# Fitting a nanobody to an acidic face of a DUF982 protein

How can a binder cover a cluster of carboxylates without paying too much for stripping away their water? That was the problem posed by this site on a DUF982 domain-containing protein from Rhizobiaceae, where glutamates and aspartates line a strand and a helix, right beside exposed nonpolar side chains.

Target sequence: MAPLFFDRAAYVRRTSSIEEIACLEEVFDFLDEWPEERRDLAYDTLHAACRKAANGSFPLEAIRRNFELFAKRAGLLVEIESVPRFGPRDRNRTVGN

Starting nanobody (VHH): EVQLVESGGGVVQPGGSLRLSCAASGFTVSRFIQYWYRQAAGIERELIASIWRGNFTVYVDSVKGRFTISRDNSENTMYLQMNSLRAEDTGLYYCAAFKSRRPVSSPRYLYWGQGTLVTVSS

Backbone model:
């Protein structure tokens, strides 16, 4: 059950790079680093949904979509049209094993 | 190098308690998501509890209310307090830690301890 990978990754801008966010754990990391003065209702809603997804009571792919909307509102979302999407086969692969 | 070392396993009667420890080195436990798994003979290893950043915890139904995961950042150690133990809790208990690509652009990895044996029998 862990790590909780999405069907496809989201991509966000950093100062000098693009960062891949591919699992629920990395969305939590992103939110933990989010500036406290910018933690509004949208932040709280996404964070609560992430906790539900960790408990298995919220769809994982809905987290990816909601995270992308959050990043888009913040001007950080990268739309990488040419990035290949490997479907269900990648979801069966265990990271680090 | 990341290392995880479990301890605290042993033999206990039904209804008894044990406290397992997972001592970590090579990373700071508060920066990682950590897990407890168990494996009974002839069964796949199962995730039973996890502790996330901010000490948010998740449990499977079979242990909820009986087991408590926690961590002590000053000792760099994660714990599993197991109460009201049952025969079906017998197995090899593993801790694990997930290394994500954040904040470093490196491969994702799941680190494992070697396990500590818990036997619940009269």
């Amino acid at each position: 059950m862990a790590p909780l990978f999405f069907d496809r990754a989201a991509y966000v801008r950093r100062t000098s790079s693009i960062e891949e966010i591919a699992c629920l754990e990395e969305v939590f990391d992103f939110l933990d680093e989010w500036p406290e003065e910018r933690r509004d209702l949208a932040y709280d809603t996404l964070h609560a949904a992430c906790r539900k997804a960790a408990n298995g009571s919220f769809p994982l792919e809905a987290i990816r979509r909601n995270f992308e909307l959050f990043a888009k509102r913040a001007g950080l979302l990268v739309e990488i049209e040419s990035v290949p999407r490997f479907g269900p086969r990648d979801r069966n692969r265990t990271v680090g094993n | 190098e990341v290392q995880l070392v479990e301890s605290g396993g042993g033999v206990v009667q039904p209804g008894g308690s044990l406290r397992l420890s997972c001592a970590a080195s090579g990373f700071t436990v508060s920066r990682f998501i950590q897990y407890w798994y168990r494996q009974a003979a002839g069964i796949e290893r199962e995730l039973i509890a996890s502790i996330w950043r901010g000490n948010f915890t998740v449990y499977v139904d079979s242990v909820k209310g009986r087991f408590t995961i926690s961590r002590d950042n000053s000792e760099n150690t994660m714990y599993l307090q197991m109460n009201s133990l049952r025969a079906e809790d017998t197995g090899l208990y593993y801790c694990a830690a997930f290394k994500s690509r954040r904040p470093v652009s490196s491969p994702r990895y799941l680190y494992w301890g070697q396990g500590t044996l818990v036997t619940v029998s009269s």

Every structure and binding outcome described here was computed rather than measured. Residues are numbered sequentially along each chain, not by an antibody scheme. Each mutant was built from, and compared with, the best design so far, called the template.

## CDR1 and CDR2 along the target's helices

Judged against the starting template, the I33T mutant's predicted hold on the target was far firmer. In CDR1, I33 had rested against target E25, and T33 did the same. A smaller side chain bearing a hydroxyl is plausibly a better neighbor for a carboxylate. In CDR2, W52 also gained contact with target L4, and R53 formed a salt bridge to target E33. This mutant became the template.

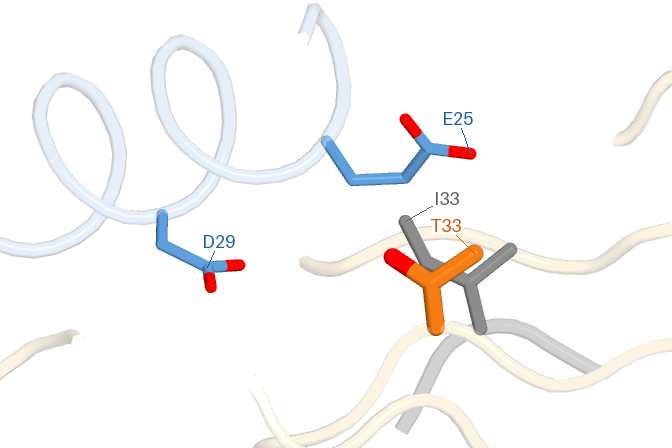
I33T near target E25 and D29, with the old side chain in gray, the new one in orange and target residues in blue. These views use one predicted model apiece and draw its polar contacts as dashes; only those that persist from model to model count as bonds in the text.

The predicted effect of W52Y on affinity was strongly detrimental. The indole of W52 had spread over target L4, L24, E25, F28 and A54, whereas the mutant could not be placed reliably. The smaller ring may have covered too little of that patch in this template, but no dependable structure confirmed it. W52 stayed.

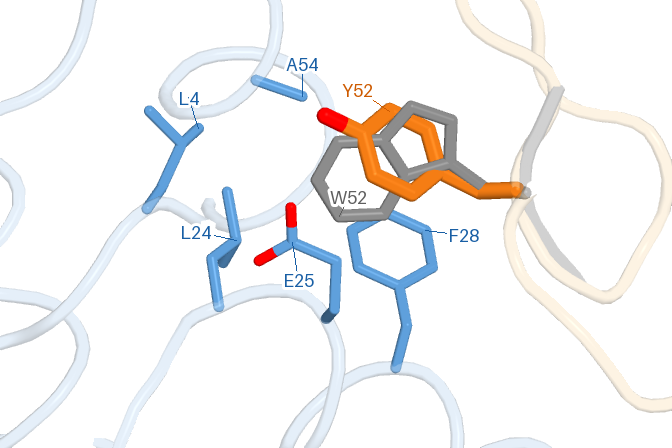
W52Y laid onto the template's pose, with target L4, L24, E25, F28 and A54.

In the V58G mutant, modelled recognition of the target was far poorer than in the template. V58 in CDR2 had leaned on target A54 and N55, which glycine only grazed. Binder T33 and R53 gained polar links to target E25, and the backbone of binder Y59 hydrogen-bonded to target N55. These apparently could not make up for lost packing at binder positions 33, 35 and 58, or for Y35's broken hydrogen bond to target E25. Valine was kept.

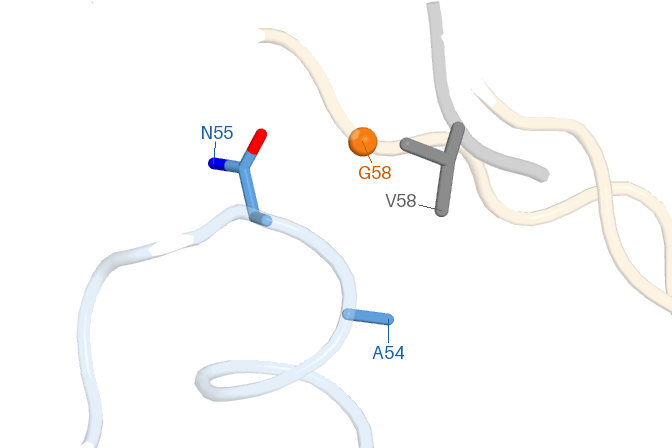
V58G beside target A54 and N55.

## The central aromatics and flanking arginines

The F56A+F98K mutant was predicted to hold the target far more loosely than the template. F56 in CDR2 had lain against target F28, R51 and A54, and F98 in CDR3 against target P3, C23 and E25. No trustworthy complex emerged without the two rings. Lost nonpolar packing is a likely cause, though the blame cannot be divided between the mutations. Neither was kept.

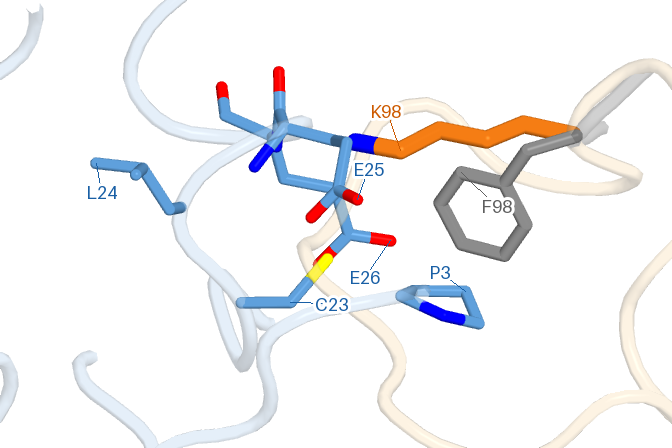
F98K from the double mutant, laid onto the template's pose near target P3, C23, L24, E25 and E26.

R53N had a strongly detrimental effect on computed affinity. R53 had run alongside target D29 and D32 and formed salt bridges with D32 and E33; the mutant's placement was uncertain. Asparagine is neutral and much shorter, so it presumably could neither span these acids nor offset their charge. Arginine stayed.

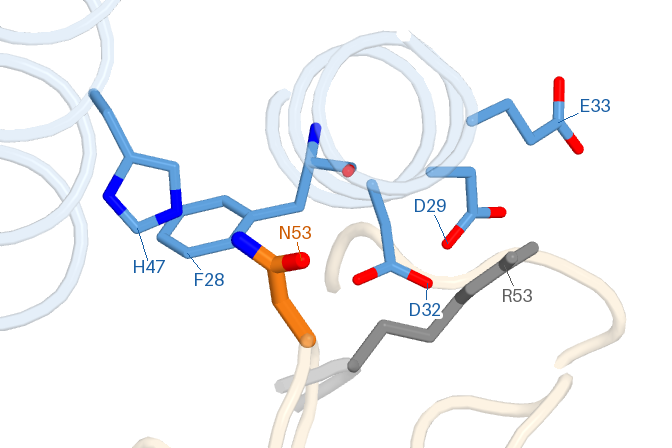
R53N laid onto the template's pose, with target F28, D29, D32, E33 and H47.

With R108G, predicted recognition fell far below the template's. R108 in CDR3 had contacted target F5, formed salt bridges with target E20 and E26, and hydrogen-bonded to the E20 backbone. Glycine scarcely reached E26. The binder shifted, and its W52, R53 and S100 lost contacts too, suggesting that the arginine helped position the whole binding surface. The mutation was dropped.

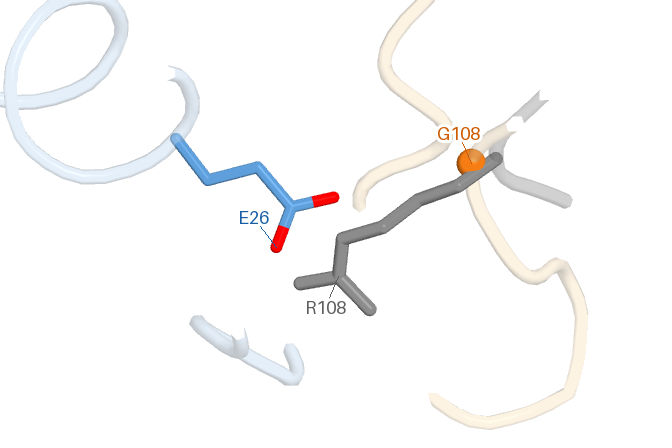
R108G near target E26, with the old binder laid onto the new pose.

## The CDR2 edge and the surroundings of target E25

Judged against the template, the V58L mutant's modelled grip was looser. Leucine met target A54 and N55 just as valine had, so the contacts did not explain the decline. Valine's compact, beta-branched shape may simply fit better, and it was retained.

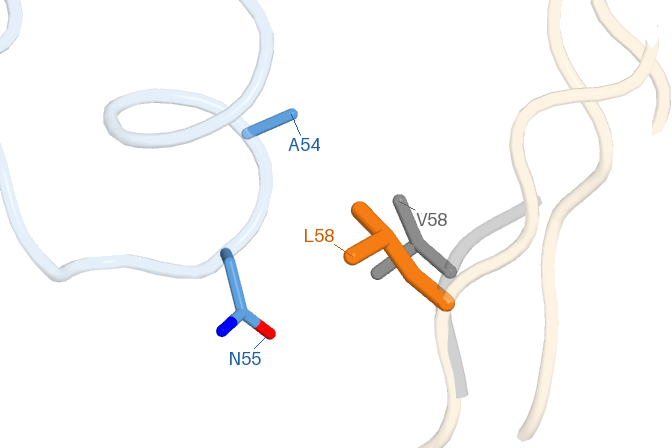
V58L beside target A54 and N55.

The expected effect of Y35I on affinity was severely detrimental. Y35 in CDR1 had touched target A2 and hydrogen-bonded to target E25, while the mutant found no convincing position. Isoleucine lacks both the reach and the hydroxyl of tyrosine, and probably left the carboxylate short of a partner. Y35 stayed.

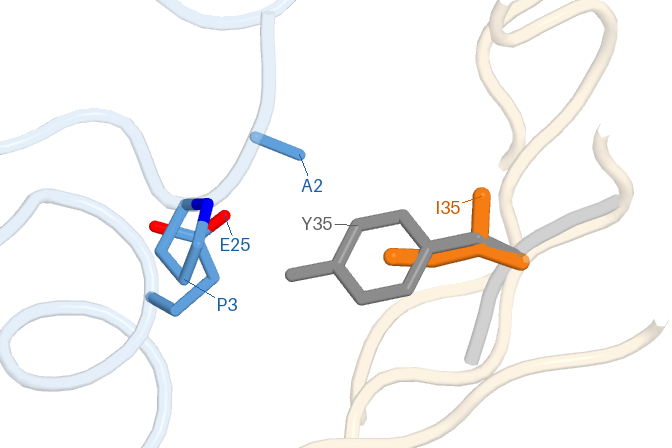
Y35I laid onto the template's pose, with target A2, P3 and E25.

In the F98H mutant, computed recognition was far poorer than in the template. F98 had nestled against target P3, C23 and E25, but with histidine the complex could not be modelled with confidence. A ring alone was apparently insufficient: imidazole is smaller and more polar, a poorer match for proline and cysteine. The template was unchanged.

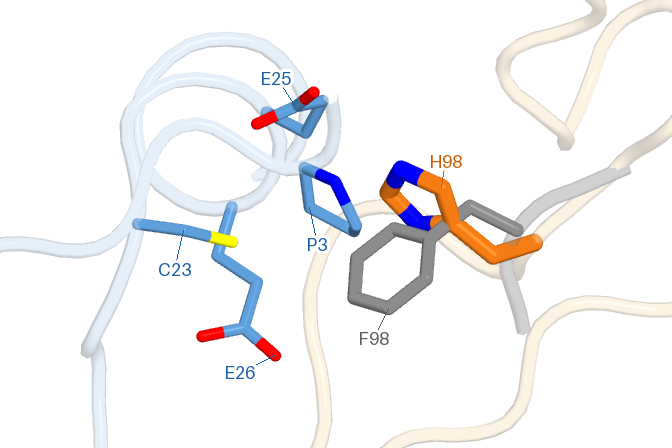
F98H laid onto the template's pose, with target P3, C23, E25 and E26.

The F98V mutant's predicted hold was far looser than the template's. It too gave no reliable complex. Valine is nonpolar but probably too short to fill the space among target P3, C23 and E25. Together with histidine, it suggested that this position needed both size and hydrophobicity. F98 was kept.

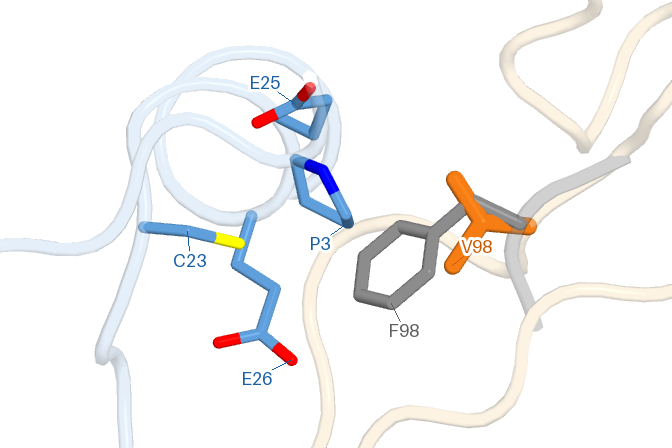
F98V superimposed on the template's pose, beside target P3, C23, E25 and E26.

W52I was strongly detrimental to predicted affinity. Of the broad target patch under the tryptophan, isoleucine reached only F28, and the binder's neighboring F56 lost its packing against target F28 and A54. A flat ring at position 52 may therefore support F56 as well as cover the target. The mutation was discarded.

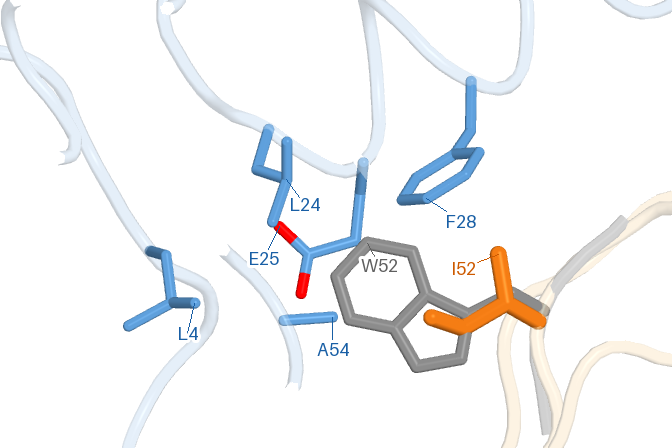
W52I facing target L4, L24, E25, F28 and A54.

## CDR3 and the rings of CDR1 and CDR2

In the L110G mutant, modelled recognition was far poorer than in the template. L110 in CDR3 had only brushed target A2, and glycine made no lasting contact. Yet the binder moved: its Y35 slid from target A2 to P3, and its W52 and V58 lost target L4 and N55, respectively. New contacts from binder R31 to target E33 and binder L47 to target M1 did not compensate. Leucine may have braced the loop in a way that flexible glycine could not, and it was retained.

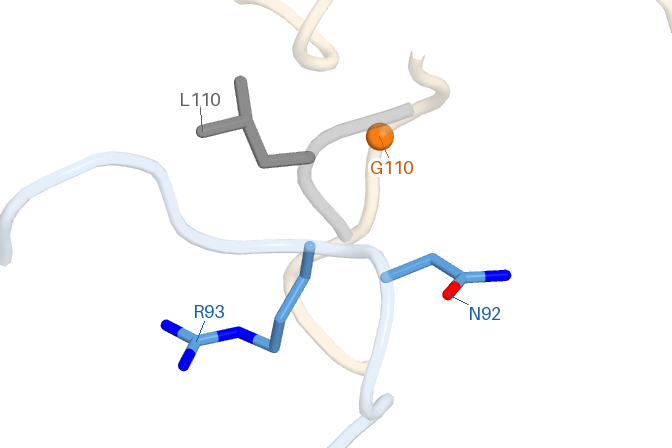
L110G with target N92 and R93, the old binder laid onto the new pose.

Judged against the template, the W52Y+P103S mutant's predicted hold was firmer. Y52 kept target E25, F28 and A54 but gave up L4 and L24. In CDR3, P103 had made no consistent contact, whereas S103 lightly touched target I18. Binder R53 and R101 gained packing against target E33 and E20, respectively.

Because W52Y alone had fared far worse in the same template, P103S evidently changed how the tyrosine was tolerated, perhaps by freeing the CDR3 backbone from proline's constraint. P103S was never tried alone, so whether tyrosine added anything remained unknown. The double mutant became the template.

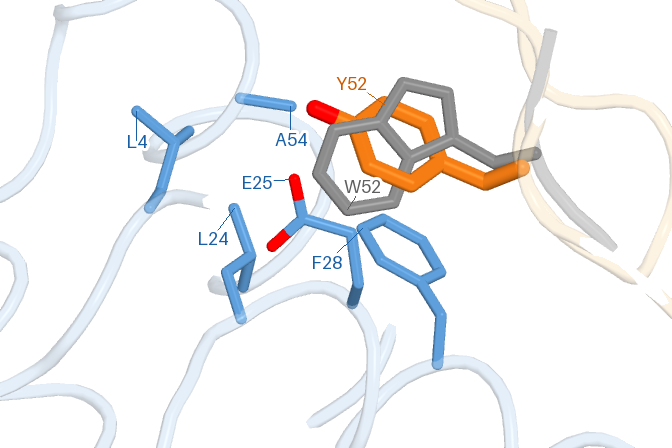
W52Y in the double mutant, facing target L4, L24, E25, F28 and A54.

The computed effect of Y52I on affinity was strongly detrimental. Isoleucine kept contact with target F28 but lost E25 and A54. In both templates, then, a branched aliphatic side chain seemed unable to span the surface that a ring covered. Y52 stayed.

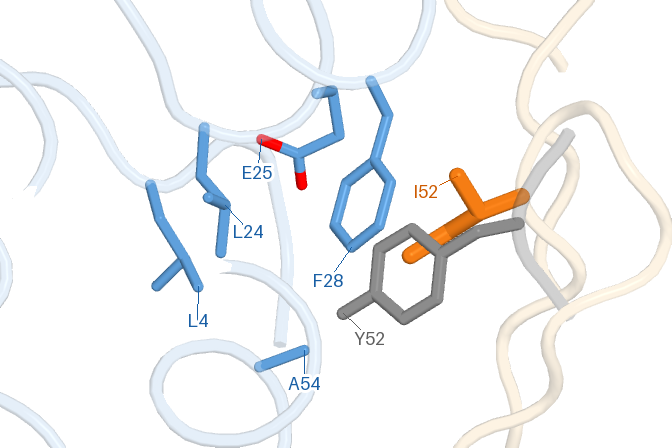
Y52I facing target L4, L24, E25, F28 and A54.

With Y35M, predicted recognition was much poorer than in the template. Methionine still touched target A2, but tyrosine's packing and hydrogen bond with target E25 were gone. As with isoleucine at this position, the likely lesson was that nonpolar bulk could not replace a hydroxyl delivered to the carboxylate. Y35 was kept.

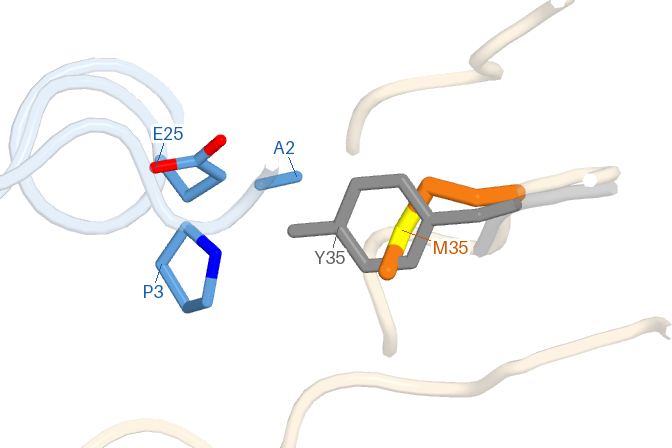
Y35M beside target A2, P3 and E25.

The K99L mutant was predicted to grip the target more firmly than the template. Neither lysine nor leucine at this CDR3 position made sustained contact with the target, but the binder shifted. Its F98 gained packing against target F5, and its R102 against target E19. Binder S100 moved its hydrogen bond from target D29 to E26, while binder R101 lost its packing and salt bridge with target E20. The benefit was presumably indirect, arising from how the loop settled. K99L was carried into the template.

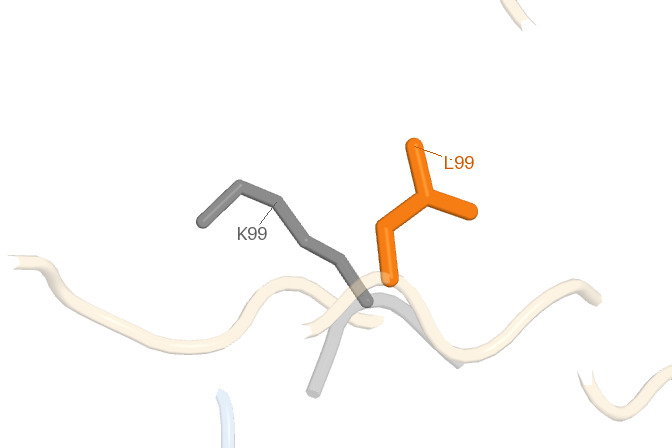
K99L with the old binder laid onto the new pose and no target residue close enough to draw.

R108N had a severely detrimental effect on expected affinity. R108 had still linked target E20 and E26 while resting on target F5, and the mutant could not be positioned with any certainty. Since neither asparagine nor glycine could stand in, length and positive charge both probably mattered. Arginine stayed.

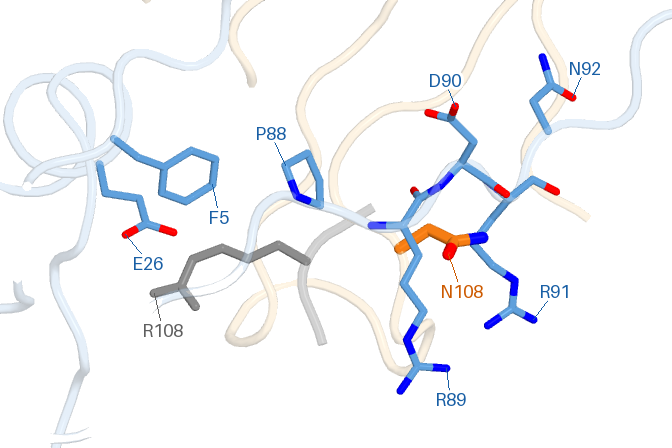
R108N laid onto the template's pose, with target F5, E26 and P88 through N92.

In the Y52F mutant, modelled recognition was about equal to the template's. Phenylalanine met target E25, F28 and A54 just as tyrosine had, suggesting that the ring did the work here and the hydroxyl was dispensable. The template kept Y52.

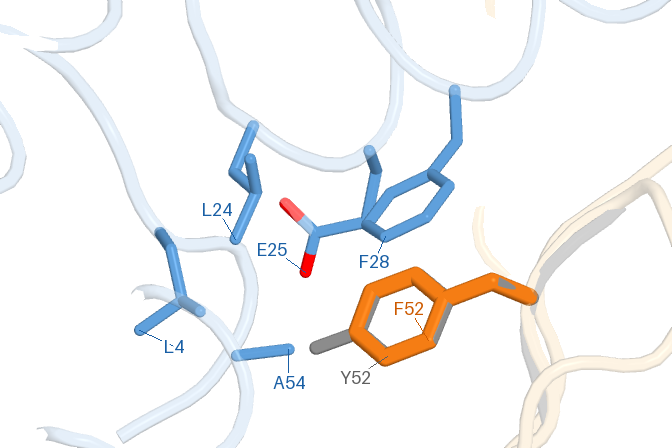
Y52F facing target L4, L24, E25, F28 and A54.

## The whole interface

The best design overall was I33T+W52Y+K99L+P103S. Its predicted binding was far better than that of the starting nanobody, and its interface was modelled with confidence.

Final sequence: EVQLVESGGGVVQPGGSLRLSCAASGFTVSRFTQYWYRQAAGIERELIASIYRGNFTVYVDSVKGRFTISRDNSENTMYLQMNSLRAEDTGLYYCAAFLSRRSVSSPRYLYWGQGTLVTVSS

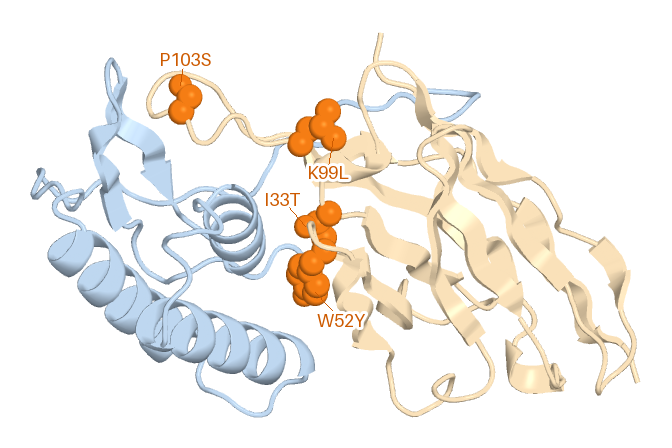
The final complex, with the target in pale blue, the binder in pale orange and the side chains changed from the start as orange spheres.

The predictions favored a binder that surrounded target E25 with both polar groups and rings. On the binder, that meant threonine over isoleucine at 33, a hydrogen-bonding tyrosine at 35, and phenylalanine at 98 against target P3, F5 and C23. Over target F28 and A54, they favored an aromatic residue at binder position 52: tryptophan when 103 was proline, with tyrosine or phenylalanine serving once it was serine. Binder F56 extended that patch, although its contribution was never isolated, and compact V58 suited the edge.

For the target's outer acids, the predictions favored long, positive side chains: binder R53 toward D32 and E33, and binder R108 toward E20 and E26. Binder R102 paired with target E19 and E33 but was never varied. CDR3 residues with little direct contact also counted, with leucine preferred at 99 and 110, and serine at 103 alongside Y52.

The changes to avoid, by these predictions, were trading R53 or R108 for short neutral residues, replacing the rings at 35, 52 or 98 with aliphatic side chains, putting histidine at 98, lengthening V58 to leucine, and introducing glycine at 58 or 110.